Designing a nanobody against a ribbon-helix-helix protein

How can a nanobody cover an oily patch while satisfying the charges beside it? Our target, a ribbon-helix-helix domain-containing protein from Pseudomonadota, poses this problem where its helices and loops mix leucines and a phenylalanine with acidic and basic side chains.

Target sequence: MKEITRTQTGVRLESRLLKVLKALATELDLSLGDLLEGIVLHAFEGKAPFSQVTLKKIRTLRAVYGARAHENER

Starting nanobody: QVQLQESGGGLVQAGGSLRLSCAASAAISNFYIMGWYRQAPGKERAAAAAARRDGRTYAADSVKGRFTISRDNAKNTVYLQMNSLKPEDTAVYYCAAQYIPDPENAYWGQGTQVTVSS

Every structure and outcome here comes from computation, with no affinity actually measured. Residues are numbered sequentially along each chain, without an antibody scheme. All swaps are in the nanobody, and each mutant is built from and compared with the best design so far.

What happens with P101->Y in CDR3? It is expected to reduce affinity. The proline rests against the target's L28 and L30, whereas the tyrosine mutant cannot be placed reliably. A compact, rigid ring may suit these leucines better than a long aromatic side chain.

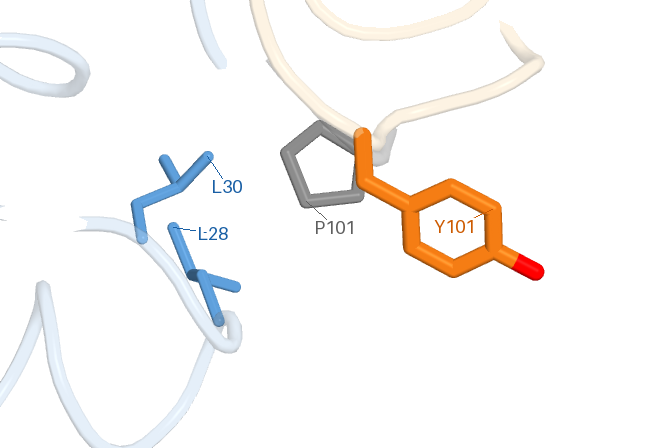
P101->Y near the target's L28 and L30, with the old side chain gray, the new one orange and target residues blue. Each close-up shows one of several predicted models, with close polar atoms joined by dashes; the text counts only contacts that most of the models share.

How does S29->E/R56->K/D102->S fare? This mutant is expected to reduce affinity. Originally, S29 in CDR1 touches the target's I4, R56 in CDR2 forms a salt bridge with its D29, and D102 in CDR3 hydrogen-bonds to its S51 and T54. No dependable binding mode emerges, and the swaps cannot be judged separately.

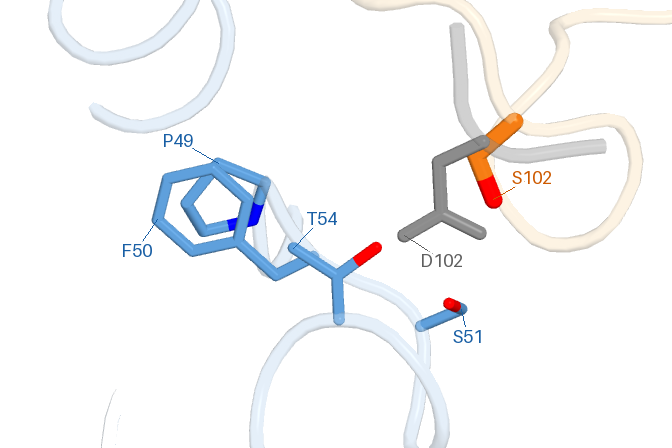
D102->S beside the target's P49, F50, S51 and T54.

What about Y32->F/D102->S/Y107->R? We expect these swaps to reduce affinity. They remove the hydroxyls through which Y32 in CDR1 bonds to the target's D29 backbone and Y107 in CDR3 bonds to its E45, and again replace D102. Arginine might pair with E45 or be repelled by the neighboring K47, but the modelled complex is too uncertain to tell.

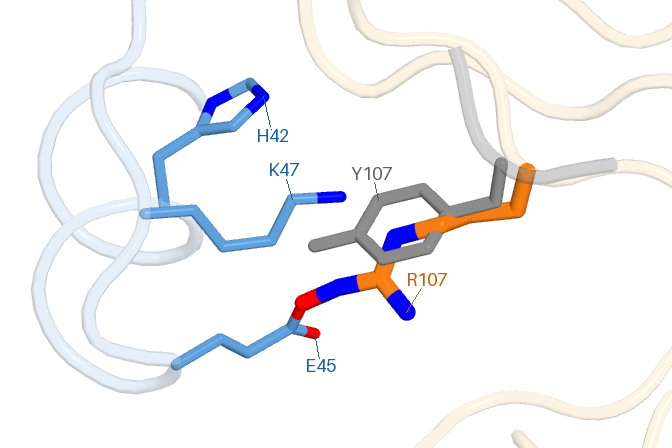
Y107->R with the target's H42, E45 and K47.

What does D102->F do alone? It is expected to reduce affinity. Aspartate accepts hydrogen bonds from the target's S51 backbone and the S51 and T54 hydroxyls, which phenylalanine cannot do. The mutant finds no convincing placement, suggesting that this polar anchor matters.

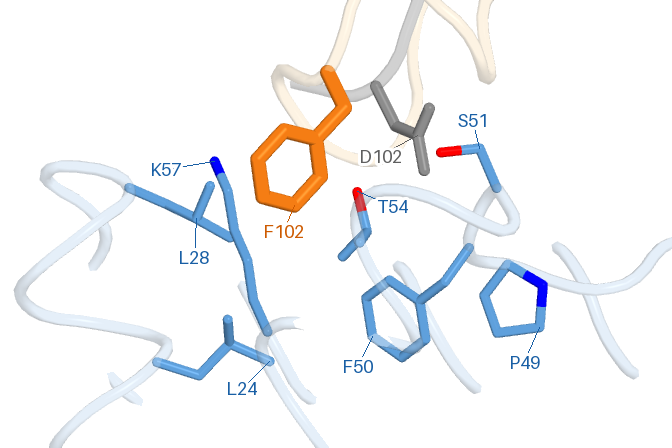
D102->F near the target's L28, F50, S51 and T54.

Where does S29->A/Y32->F/P103->E take us? The combination is expected to enhance affinity. F32 gives up the hydrogen bond to the target's D29 but lies against its L30 and D34. A29 only grazes the target, and CDR3 position 103 makes no lasting contact before or after. Meanwhile, the nanobody's I28 replaces N30 against the target's L41, and its N105 gains contacts with P49 and F50. No single swap can take the credit, and all three are carried forward.

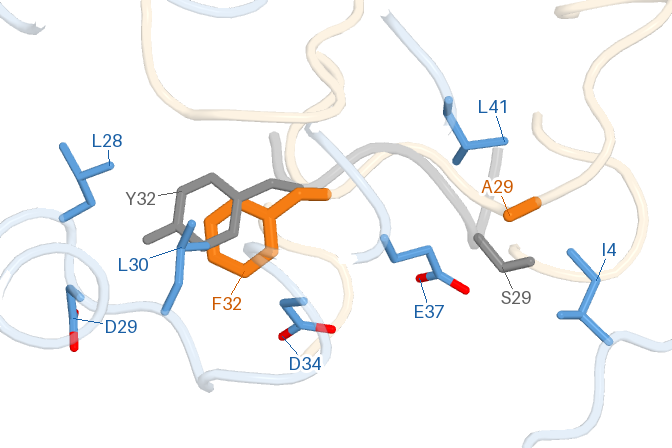
Y32->F and S29->A among the target's I4, D29, L30, D34 and L41.

How does the site respond to Y99->W in CDR3? This swap is expected to reduce affinity. Tyrosine lies along the target's helix at G38, L41 and H42. Tryptophan reaches toward L30, L35 and F50 and hydrogen-bonds to H42 and the P49 backbone, but the nanobody shifts. Its I100 loses G38 and I39, and its P101 loses L30, so the larger ring seems to gain contacts at its neighbors' expense.

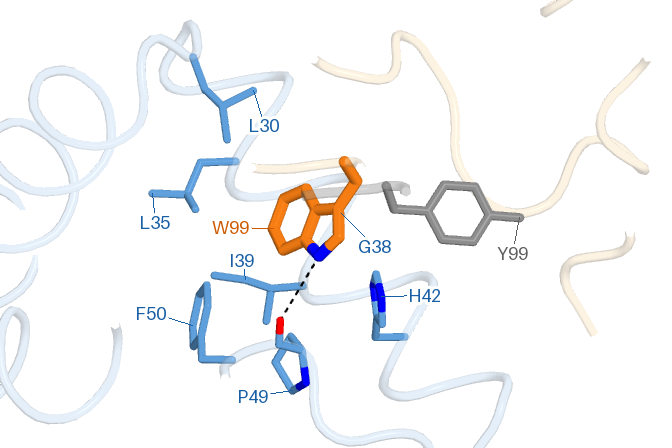
Y99->W among the target's L30, L35, G38, H42, P49 and F50.

What follows from A27->I/P101->V/E104->W? Together they are expected to reduce affinity. A27 in CDR1 has no regular partner, P101 meets the target's leucines, and E104 in CDR3 touches its S51. Valine keeps position 101 nonpolar but gives up proline's backbone constraint. That could matter, though with three swaps and no trustworthy complex the cause stays open.

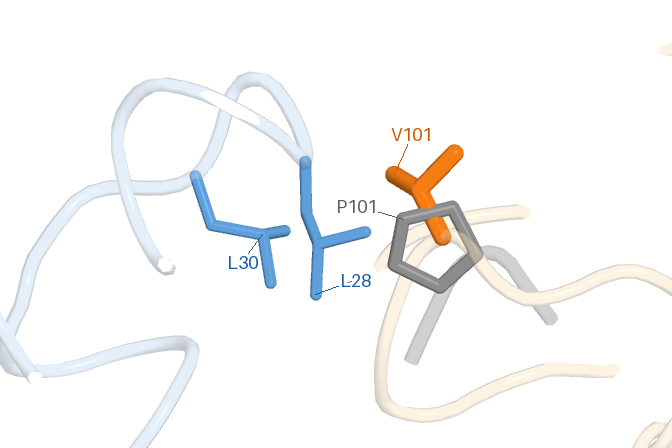
P101->V beside the target's L28 and L30.

And R53->V/D102->F/E104->P? Here the swaps are expected to reduce affinity. R53 in CDR2 forms salt bridges with the target's D34 and E37, despite sitting near the like-charged R6. Valine removes that charge, and proline constrains CDR3 beside the target's S51. The binding mode is unresolved, and D102->F, already unfavorable alone, may be explanation enough.

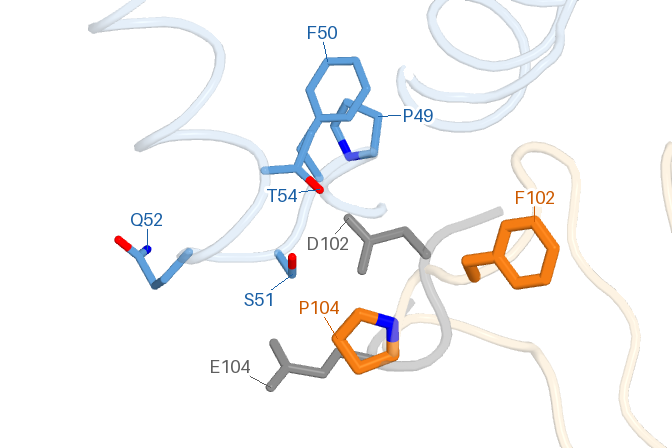
D102->F and E104->P near the target's F50, S51, Q52 and T54.

What comes of Q98->N in CDR3? It is expected to enhance affinity. Glutamine has no stable partner, while asparagine, one methylene shorter, hydrogen-bonds to the target's H42. The nanobody's Y99 also gains a hydrogen bond to the target's E45, although N105 loses some contacts. The shorter side chain apparently positions its amide better, and this mutant becomes the best design so far.

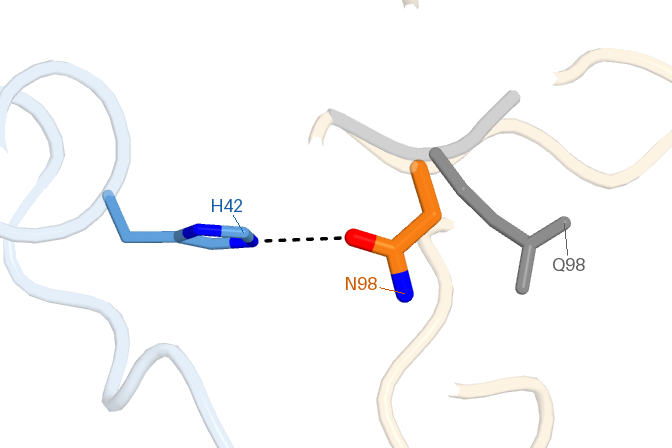
Q98->N beside the target's H42.

How do F32->H/R53->K/Y99->E work out? They are expected to reduce affinity sharply. Histidine makes the ring against the target's L30 more polar, and lysine shortens the side chain reaching its D34. Glutamate replaces the ring lying along the helix and could put a negative charge near the target's E45. Each is a plausible cost, but no reliable complex is available to distinguish them.

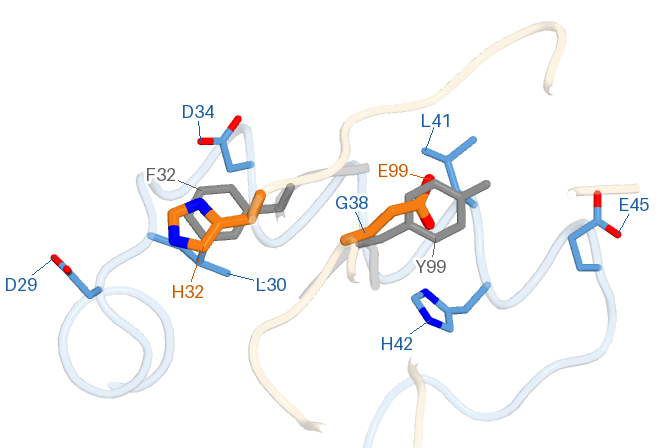
Y99->E and F32->H with the target's L30, D34, G38, H42 and E45.

What should we make of R52->S/R53->G/E104->W? This mutant is expected to reduce affinity greatly. The two CDR2 arginines form salt bridges with the target's D29 and D34, while E104 only brushes its S51 and V53. Losing both positive charges beside an acidic patch is a likely explanation, though the mutant's placement is uncertain and tryptophan may contribute.

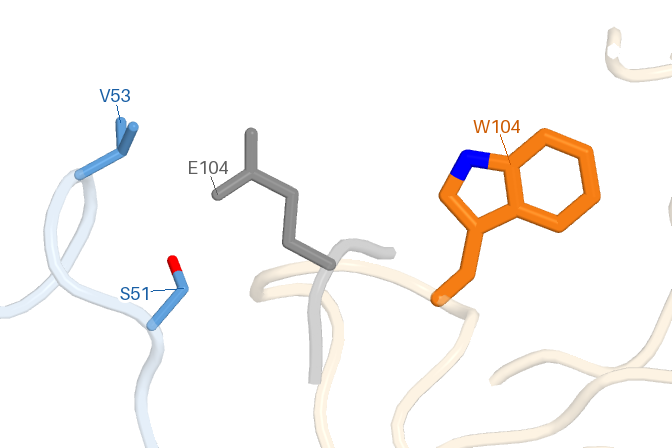
E104->W near the target's S51 and V53, with the mutant laid onto the earlier design's pose.

What is the effect of F32->Y/Y99->F/P101->Y? We expect it to reduce affinity by a wide margin. Position 32 regains its hydroxyl, position 99 loses the one that bonds to the target's E45, and the proline against L28 and L30 is replaced. No credible arrangement results. P101->Y was unfavorable alone, so we cannot assign this loss to the hydroxyls.

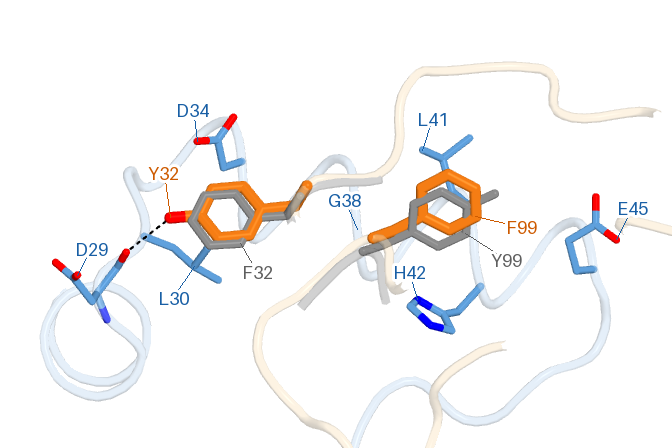
Y99->F and F32->Y with the target's D29, L30, D34, H42 and E45.

What if we apply A29->S? It is expected to leave affinity about the same. Serine rests on the target's I4 where alanine makes only glancing contacts, while the nanobody's I28 loses the target's L41. Either small residue seems acceptable, which hints that S29->A contributed little to the earlier gain. Alanine stays.

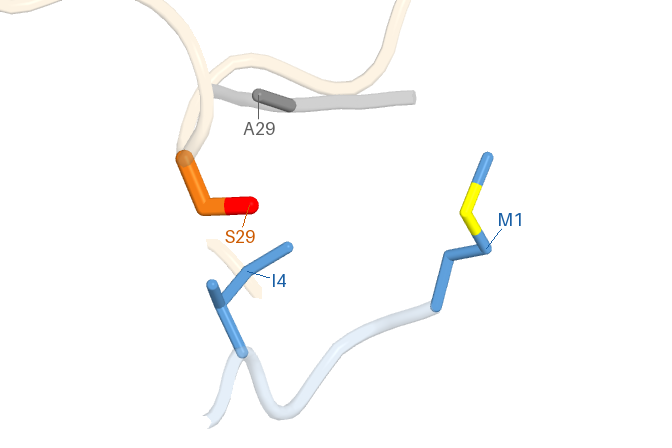
A29->S near the target's M1 and I4, with the old binder laid onto the new pose.

How about R52->H by itself? The swap is expected to reduce affinity. Arginine engages the target's D29 through a salt bridge and a backbone hydrogen bond, and histidine keeps neither. It is probably too short and too seldom charged for this job.

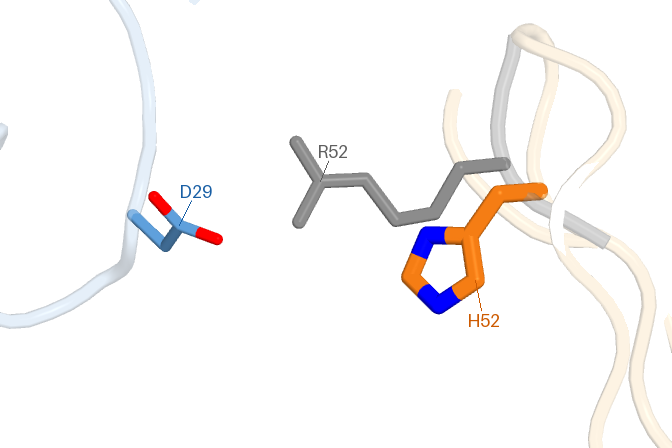
R52->H beside the target's D29.

What does F32->L bring? It is expected to reduce affinity. Leucine still touches the target's L30 but no longer its D34. The nanobody also loses the R52 salt bridge to D29 and the N98 hydrogen bond to H42. The flat ring may therefore help seat the other loops, which hydrophobicity alone does not seem to achieve.

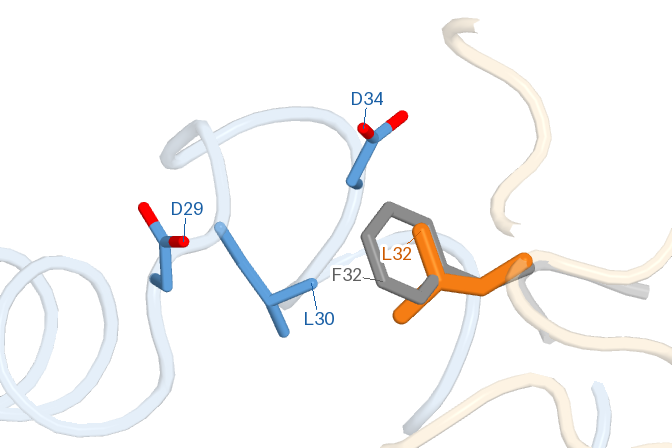
F32->L with the target's D29, L30 and D34.

What do we get from N105->F in CDR3? This swap is expected to enhance affinity greatly, and it is carried forward. Asparagine bonds to the target's A48 backbone and touches F50 and S51, yet phenylalanine makes no persistent target contact. Instead, the nanobody's I100, E103 and A106 gain packing against the target's P49, V53 and K47, respectively, while D102 loses F50. The loop may settle into a better shape, but the contacts do not fully explain so large a gain.

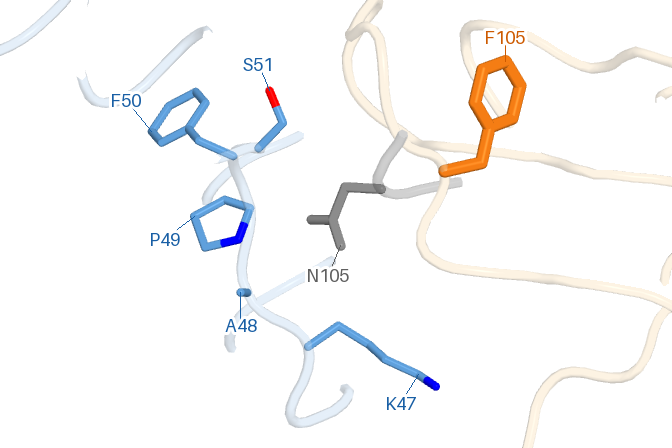
N105->F near the target's K47, A48, P49, F50 and S51.

How does N98->S/E103->R/Y107->F compare? These swaps are expected to reduce affinity. Serine only skims the target's H42, and F107 stays against its E45 and K47 without tyrosine's hydrogen bond. R103 touches the target's V53 just as glutamate does. The nanobody's Y99 also loses E45, and its I100 loses L35. The lost hydrogen bonds plausibly explain the result, though no swap is isolated.

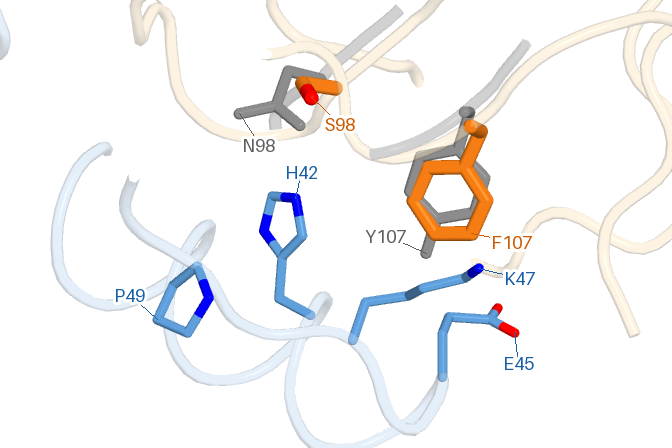
Y107->F and N98->S with the target's H42, E45, K47 and P49.

The best design overall carries S29->A/Y32->F/Q98->N/P103->E/N105->F. It has a confidently modelled interface, and its swaps are expected to enhance affinity greatly over the start.

Final nanobody: QVQLQESGGGLVQAGGSLRLSCAASAAIANFFIMGWYRQAPGKERAAAAAARRDGRTYAADSVKGRFTISRDNAKNTVYLQMNSLKPEDTAVYYCAANYIPDEEFAYWGQGTQVTVSS

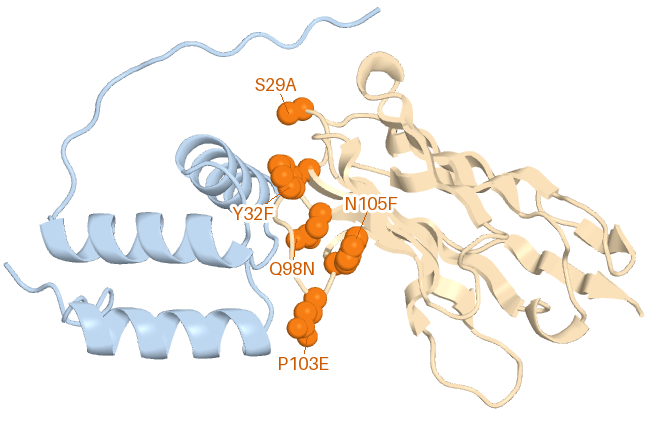
The whole final complex, with the target pale blue, the nanobody pale orange and the side chains that differ from the start as orange spheres.

So what does this target want from a binder? The predictions favor a closely fitted CDR3 core: tyrosine at 99 along the target's G38, L41 and H42, compact proline at 101 against L28 and L30, and between them isoleucine at 100, never varied here, against L35, I39 and F50. Phenylalanine suits position 32, over the target's L30 and D34, and position 105, where its benefit appears indirect.

Around that core, they favor matched polar partners: N98 for the target's H42, D102 for its S51 and T54, and the Y99 and Y107 hydroxyls for its E45. Arginines at 52, 53 and 56 face the acidic D29 and D34. The evidence for R53, R56 and the two hydroxyls is less direct, since they were replaced only in combinations or with other changes to the side chain. Position 29 accepts alanine or serine. The predictions argue against larger rings at 99 or 101, leucine at 32, histidine at 52, and trading the polar anchor at 102 for hydrophobic bulk.